Biochemist: A phenylalanine in a short helix, followed by tyrosine and proline, marks this site on a LytTR family transcriptional regulator from a Chitinophagaceae bacterium.

The target is: MQWKEGKEEVRIAHPTDFYPKKMILKQGTRNYLLDTKDIVYCYSQNKVVYIVDANNQKYISDKSLLRLETELDPRSFFKANRTQIINFNFIRSFVTHERSKMKVEMKALAKDQTILISQTRVNAFRQWLYQQL

The starting nanobody is: QVQLQESGGGLVQAGGSLRLSCTYSGQTFSIVLMGWFRQAPGKERETVATIARSNGGTQYADAVKGRFTISRDNAKDTVYLEMNSLKPEDTAVYYCASIIYEGGRFYADNWGQGTQVTVSS

Backbone model:
Amino acid sequence: MQWKEGKEEVRIAHPTDFYPKKMILKQGTRNYLLDTKDIVYCYSQNKVVYIVDANNQKYISDKSLLRLETELDPRSFFKANRTQIINFNFIRSFVTHERSKMKVEMKALAKDQTILISQTRVNAFRQWLYQQL
Amino acid sequence: QVQLQESGGGLVQAGGSLRLSCTYSGQTFSIVLMGWFRQAPGKERETVATIARSNGGTQYADAVKGRFTISRDNAKDTVYLEMNSLKPEDTAVYYCASIIYEGGRFYADNWGQGTQVTVSS
């Protein structure tokens, strides 16, 4: 937790050059080649990491959510909480939720899926959002 | 808790070459980039080169493009800076740093002790 103190901000030109543009993901026994720009969100459930694409197709990732956070372009992807990563380009709306959390609606998300920004990450989320505009 | 150790600095004639090494250890899964930075006397520390953890993508400051090469050996947990065609203006303390992404920005979170590079004319 020393990242808030003693840190020096650095400028990274062309940050998209550092991140893979495609991933190999599983659906059952099949492997699929998915463009990362088509990933809507990633989530962890029952120790399995899932990735949902723009066509609402669900894939299994062999990488942890923490590893995905380091491999996905942080300009486009934000870790909303311990179990969910979301893509800026598919955010439809957001609203303040109980106890100063934030609820985020994704464009390709099924109606029963809920994305919550934890209270401790709301300020980081706002900063991240406005830096994309 | 990433620990970083630089080595390979020294005195070299203009036009010469040096290779810097940075060995890292500890918990690295939050790190998105590794970088080399330098600070000349009386100047601000500046970015020299970065390498992405995920895909090995590199970026260089304009002053070093074509002369310096950053690389990584994942088996040795080591990042290198090959410095060729060295100029007196490259004289500085060179630092290795781990870089994290937080709040929409990149931060150098952990630093090595630094290694001196002196280029004589």
């Amino acid at each position: 937790m020393q990242w808030k103190e003693g840190k020096e901000e650095v400028r990274i030109a062309h940050p998209t050059d550092f991140y893979p543009k495609k991933m190999i993901l599983k659906q059952g026994t099949r492997n699929y080649l998915l463009d990362t720009k088509d990933i809507v969100y990633c989530y962890s459930q029952n120790k399995v990491v899932y990735i949902v694409d723009a066509n609402n197709q669900k894939y299994i990732s062999d990488k942890s959510l923490l590893r995905l956070e380091t491999e996905l372009d942080p300009r486009s992807f934000f870790k909303a909480n311990r179990t969910q990563i979301i893509n800026f380009n598919f955010i439809r709306s957001f609203v303040t939720h109980e106890r100063s959390k934030m609820k985020v609606e994704m464009k390709a998300l099924a109606k029963d899926q809920t994305i919550l920004i934890s209270q401790t990450r709301v300020n980081a989320f706002r900063q991240w959002l406005y830096q994309q505009l | 808790q990433v620990q970083l150790q630089e080595s390979g600095g020294g005195l070299v004639q203009a036009g010469g070459s040096l290779r810097l090494s940075c060995t890292y250890s500890g918990q690295t899964f939050s790190i998105v980039l590794m970088g080399w930075f330098r600070q000349a006397p009386g100047k601000e520390r500046e970015t020299v080169a970065t390498i992405a953890r995920s895909n090995g993508g590199t970026q260089y400051a304009d002053a070093v493009k074509g002369r310096f090469t950053i690389s990584r050996d994942n088996a040795k947990d080591t990042v290198y800076l090959e410095m060729n065609s060295l100029k007196p203006e490259d004289t500085a303390v060179y630092y290795c740093a781990s870089i994290i992404y937080e709040g929409g920005r990149f931060y150098a979170d952990n630093w090595g002790q630094g290694t001196q590079v002196t280029v004589s004319s």

Structural biologist: Every structure and binding verdict here is a prediction from modelling, not a measurement. Numbering runs sequentially along each chain, without an antibody scheme. The starting design is our incumbent, the best so far, and each mutant is built on and compared with the incumbent of the moment.

Biochemist: What does G to W at position 57 do, in the binder's CDR2?

Structural biologist: It is predicted to be neutral. Neither design docks reliably, so I cannot assign contacts.

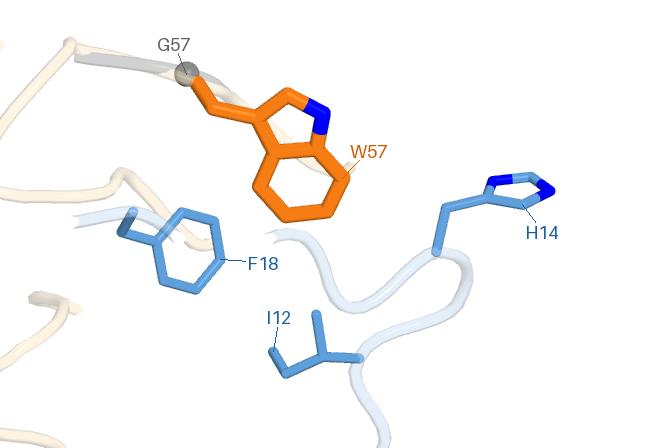
Binder position 57, G to W, near target I12, H14 and F18, with the old binder overlaid on the new pose; old side chains are gray, new ones orange and target residues blue. Each close-up shows one of several predicted models, with close polar atoms joined by dashes; the text counts only contacts that most of the models share.

Biochemist: And F to N at position 29 in CDR1, with F to L at 106 and Y to S at 107 in CDR3?

Structural biologist: The modelled interaction gets weaker. Three aromatic rings disappear, but without a trustworthy pose I cannot say which matters.

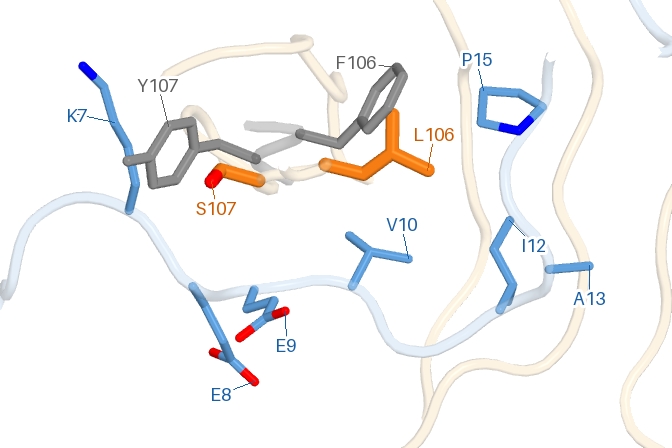
F to L at 106 and Y to S at 107, with target K7 to V10, I12, A13 and P15.

Biochemist: F to W at position 29, with Y to T at 101 in CDR3?

Structural biologist: That pair is predicted to be neutral, and docking remains uncertain.

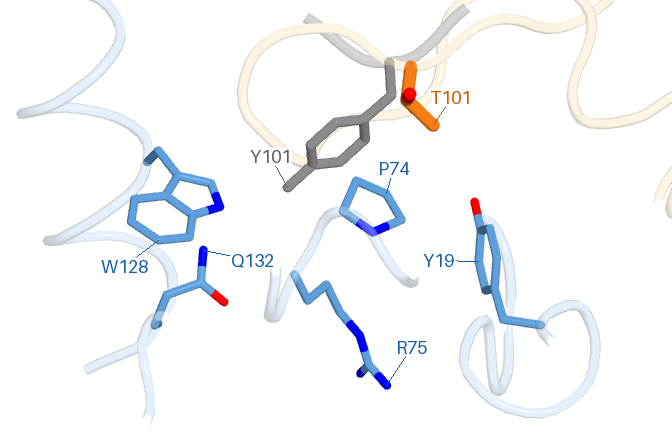
Y to T at 101, with target Y19, P74, R75 and W128.

Biochemist: Y to V at position 101 alone?

Structural biologist: The modelled interaction holds steady. This smaller, branched side chain also leaves the pose unresolved.

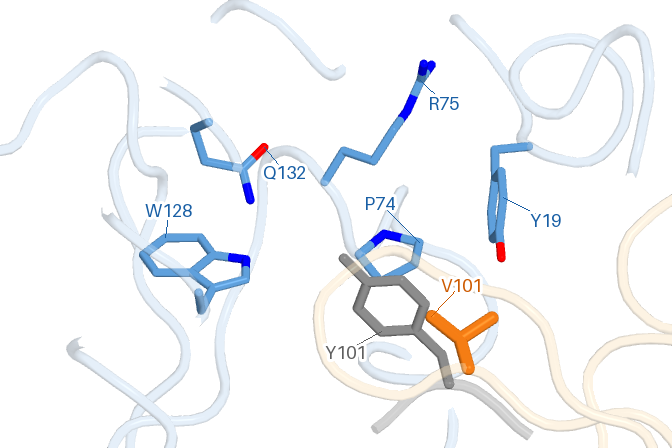
Y to V at 101, with target Y19, P74, R75 and W128.

Biochemist: I to A at position 31, in CDR1?

Structural biologist: Trimming it is predicted to be neutral, with no dependable contacts before or after.

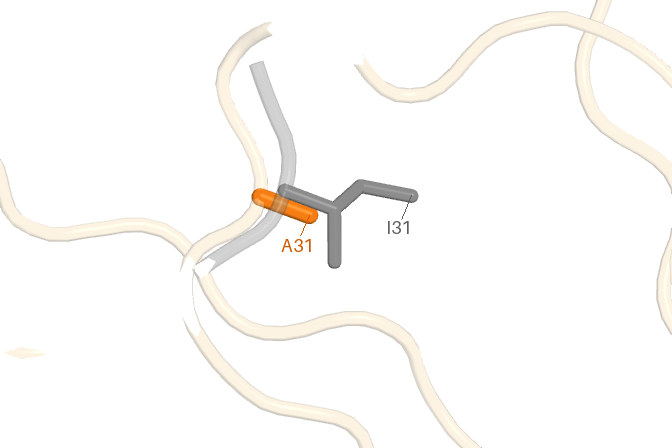
I to A at 31, with the old binder overlaid on the new pose and no target residue near enough to draw.

Biochemist: G to M at position 104, in CDR3?

Structural biologist: The prediction is essentially unchanged, and the binder still finds no clear placement.

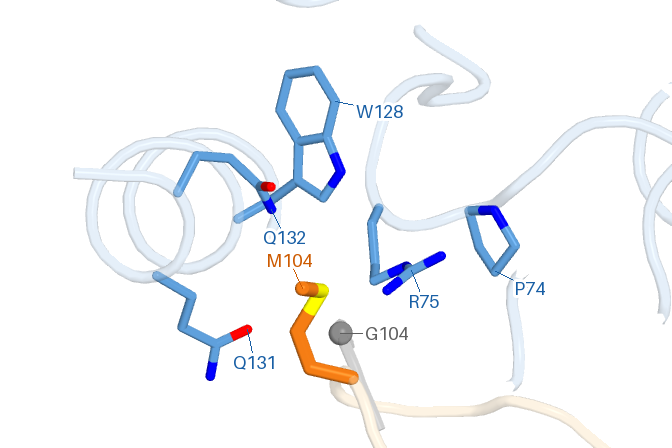
G to M at 104, with target P74, R75, W128 and Q131.

Biochemist: S to A at position 54, in CDR2?

Structural biologist: The modelled interaction gets stronger, making this the incumbent. A credible pose emerges, with binder A54 against target Y19 and E71. Dropping the hydroxyl may spare the cost of burying a polar group.

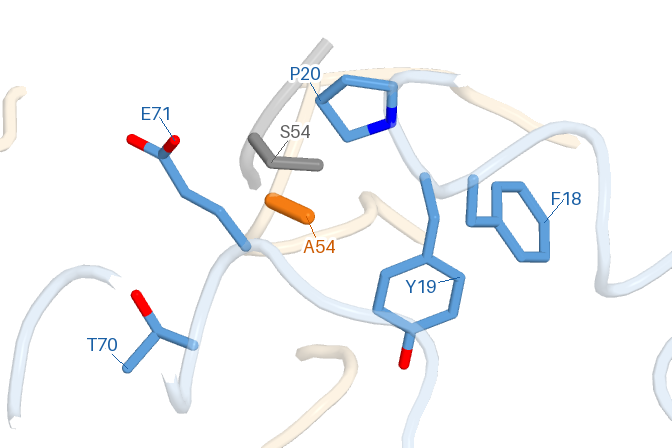
S to A at 54, with target F18, Y19, P20, T70 and E71.

Biochemist: F to L at position 29, with Y to L at 107?

Structural biologist: Together they are predicted to be neutral, so the incumbent stays. Position 29 only grazes the target either way. Binder L107 retains the tyrosine's contacts with target K7 and E9 but loses E8. Gains elsewhere, including a hydrogen bond from binder Q59 to the backbone of target H14, may compensate.

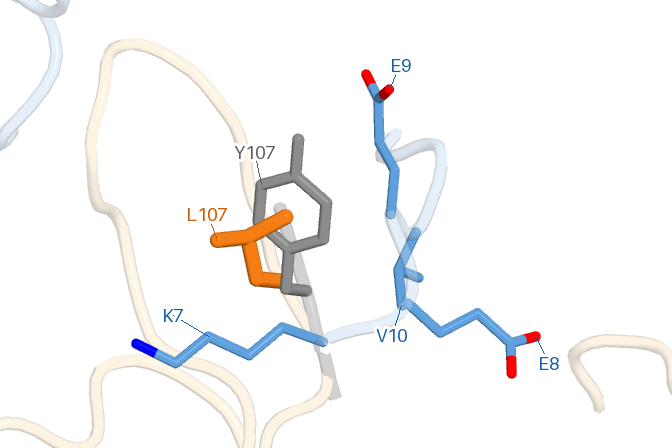
Y to L at 107, with target K7, E8, E9 and V10.

Biochemist: A to M at position 52, with G to A at 103?

Structural biologist: This mutant is predicted to be deleterious, and the pose becomes unreliable. In the incumbent, binder A52 rests on target F18, and the backbone of binder G103 hydrogen-bonds to target Q131. Methionine may crowd the ring, or alanine may restrict CDR3; the effects cannot be separated.

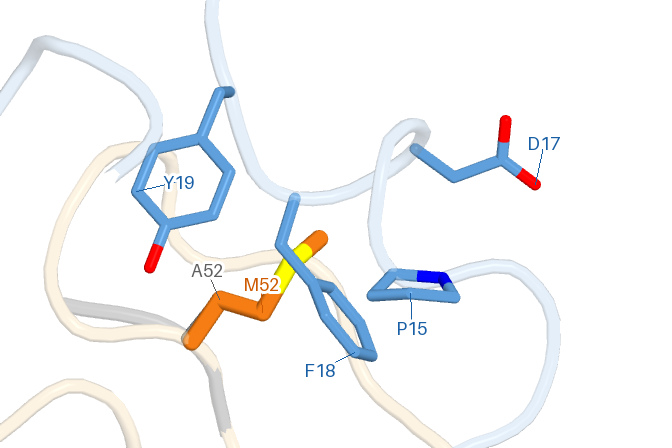
A to M at 52, laid onto the earlier pose, with target P15, D17, F18 and Y19.

Biochemist: F to D at position 29, S to R at 30 and F to Y at 106?

Structural biologist: The modelled interaction gets stronger, and all three carry forward. Binder Y106 preserves the phenylalanine's backbone pairing with target V10 and its packing on I12 and P15, while adding a hydrogen bond to Y19. Binder D29 and R30 merely brush the target helix around T70, and binder A54 shifts from target Y19 to P20. The added hydroxyl is a plausible cause, though no mutant isolates it.

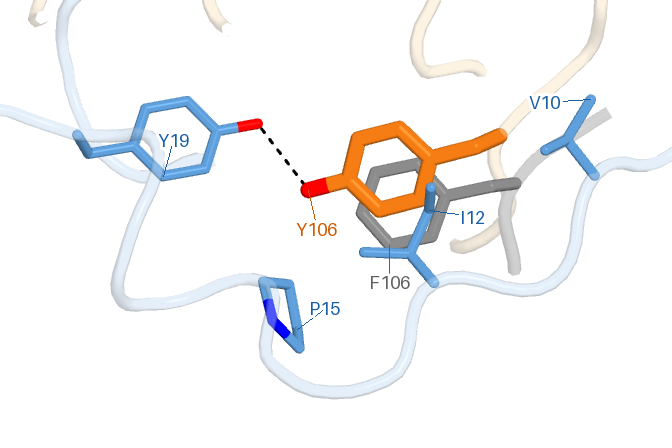
F to Y at 106, with target V10, I12, P15 and Y19.

Biochemist: L to A at position 33 in CDR1, with R to K at 105 in CDR3?

Structural biologist: The pair is predicted to be beneficial and becomes the incumbent. Binder A33 gives up the leucine's contact with target I12 but keeps F18, which binder V32 and T50 now also reach. Binder K105 maintains the arginine's salt bridge to target E9. Less bulk may let F18 settle in, but the replacements share the credit.

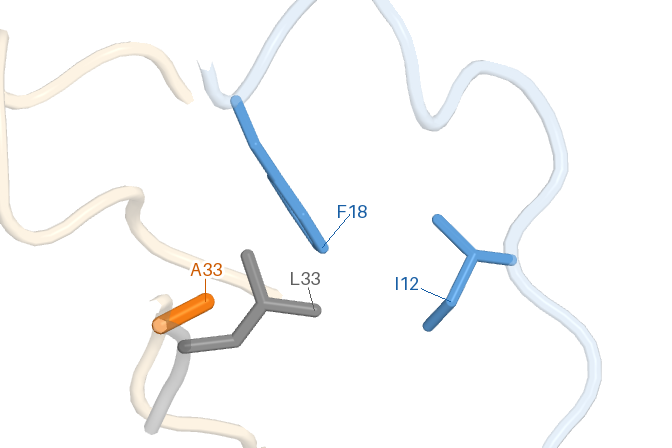
L to A at 33, with target I12 and F18.

Biochemist: R to H at position 30, with K to N at 105?

Structural biologist: The modelled interaction hardly changes, and neither is kept. Position 30 still skims target T70. Binder N105 lies against target E9 without the salt bridge, suggesting that this charge pair is dispensable.

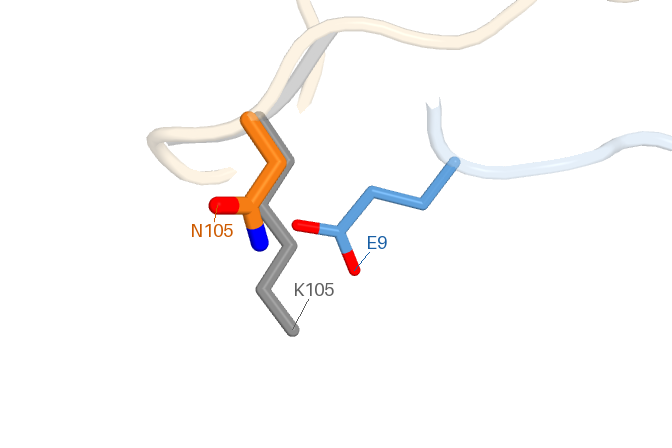
K to N at 105, with target E9.

Biochemist: Y to R at position 101, with N to D at 110?

Structural biologist: Here the modelled interaction gets weaker. Binder 101 touches target P74 either way, and 110 makes no lasting contact. Binder T50 slips off target F18, but the contacts offer no clear explanation.

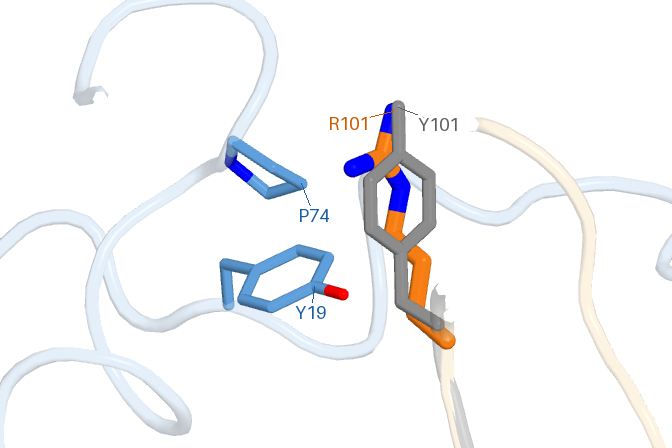
Y to R at 101, with target Y19 and P74.

Biochemist: Y to V at position 106, with Y to N at 107?

Structural biologist: This is predicted to be strongly deleterious, leaving no reliable pose. In the incumbent, binder Y106 covers target I12, P15 and F18 and bonds to V10 and Y19, while binder Y107 lies along target K7 to E9. The shorter side chains probably cannot span those surfaces, although their individual costs are unknown.

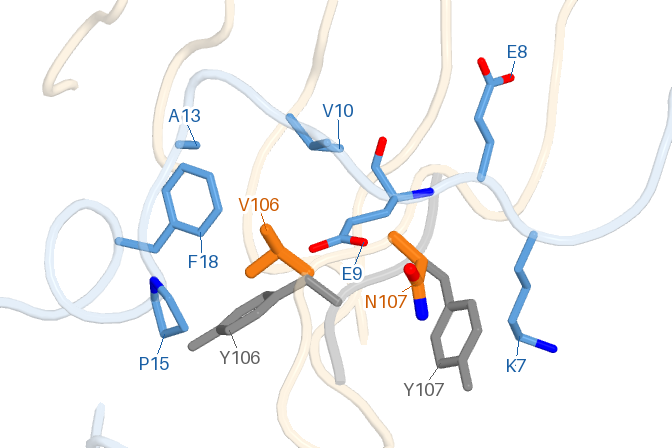
Y to V at 106 and Y to N at 107, with target K7 to V10, A13, P15 and F18.

Biochemist: D to R at position 29, R to Q at 30 and Y to V at 107?

Structural biologist: The prediction is deleterious. All three positions keep their partners, but binder V32 loses target T70 and binder R53 loses target R67. Putting arginine at 29, near that positive R67, might unsettle the region.

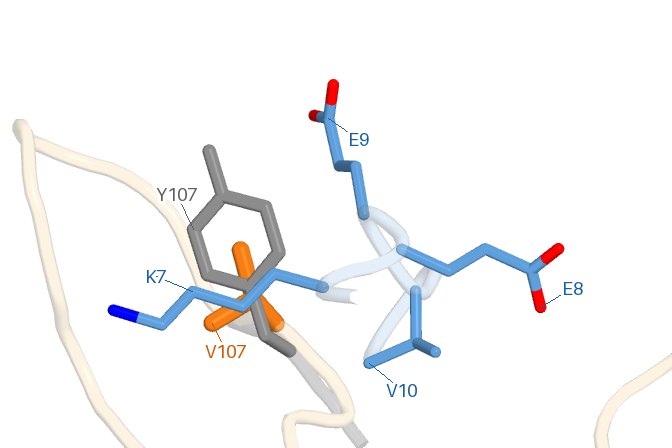
Y to V at 107, with target K7, E8, E9 and V10.

Biochemist: R to K at position 30, with Y to M at 107?

Structural biologist: They are predicted to be neutral, so the incumbent stands. Binder K30 stays peripheral, while M107 covers target K7 to E9 as tyrosine does, and binder D109 gains a salt bridge to K7. A long nonpolar chain apparently can substitute for this ring.

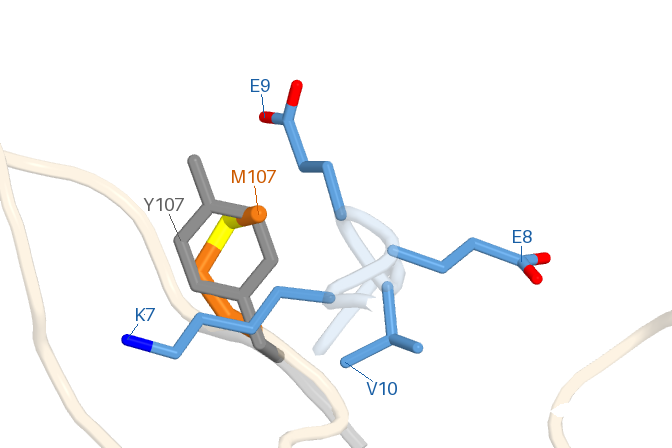
Y to M at 107, with target K7, E8, E9 and V10.

Biochemist: R to Q at position 53, with N to T at 55, both in CDR2?

Structural biologist: The modelled interaction gets stronger, and both are kept. Binder R53 presses against the like-charged target R67, whereas Q53 only grazes it. Binder T55 turns asparagine's faint contacts into a hydrogen bond to the backbone of target D17 and packing on Y19 and P20. The backbone of binder D29 also gains hydrogen bonds to target R67 and T70. Relieved repulsion and a closer fit could both contribute.

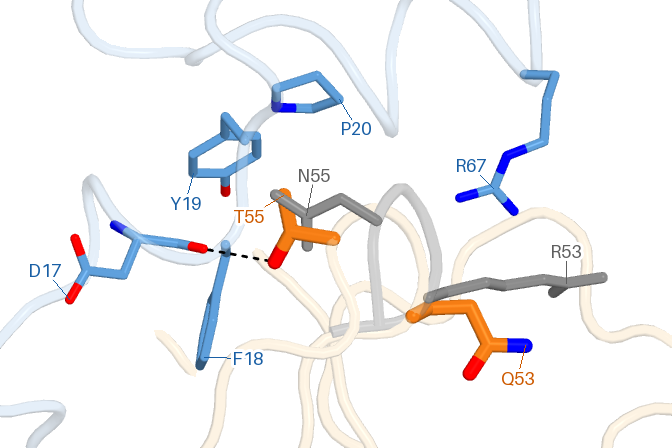
R to Q at 53 and N to T at 55, with target D17, F18, Y19, P20 and R67.

Biochemist: Which design comes out best?

Structural biologist: That mutant, with a confident modelled interface and a far stronger predicted interaction than the start.

Its sequence is: QVQLQESGGGLVQAGGSLRLSCTYSGQTDRIVAMGWFRQAPGKERETVATIAQATGGTQYADAVKGRFTISRDNAKDTVYLEMNSLKPEDTAVYYCASIIYEGGKYYADNWGQGTQVTVSS

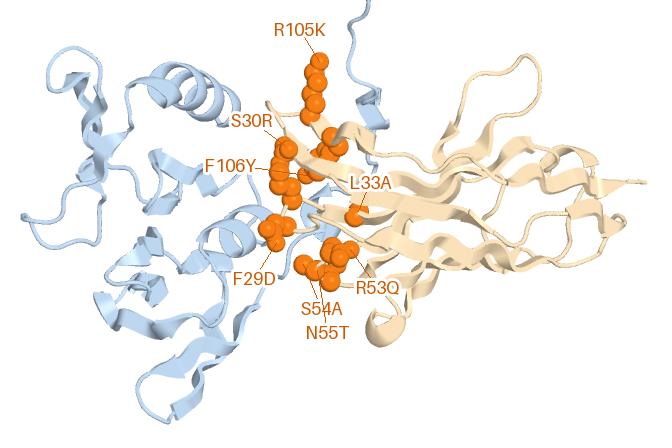
The final complex, with the target pale blue, the binder pale orange and side chains differing from the start as orange spheres.

Biochemist: So what does this target want from a binder?

Structural biologist: The predictions favor compact nonpolar residues around target F18, namely binder V32, A33 and A52. Beside them, alanine suits 54, the only gain traced to a single replacement, and threonine at 55 offers both packing and a hydrogen bond.

They also favor CDR3 lying along the target's strand, with the backbones of binder 106 and 108 pairing with target V10 and E8. Tyrosine at 106 combines a broad nonpolar face with a hydroxyl for target Y19, while 107 accepts tyrosine, leucine or methionine. Binder R45 and E102 meet the opposite charges of target E8 and K7; positions 30 and 105 seem tolerant.

Judging from combined replacements, the predictions argue against bulk at 52, shrinking 106 and 107 together, and positive charge at 29 or 53, near target R67.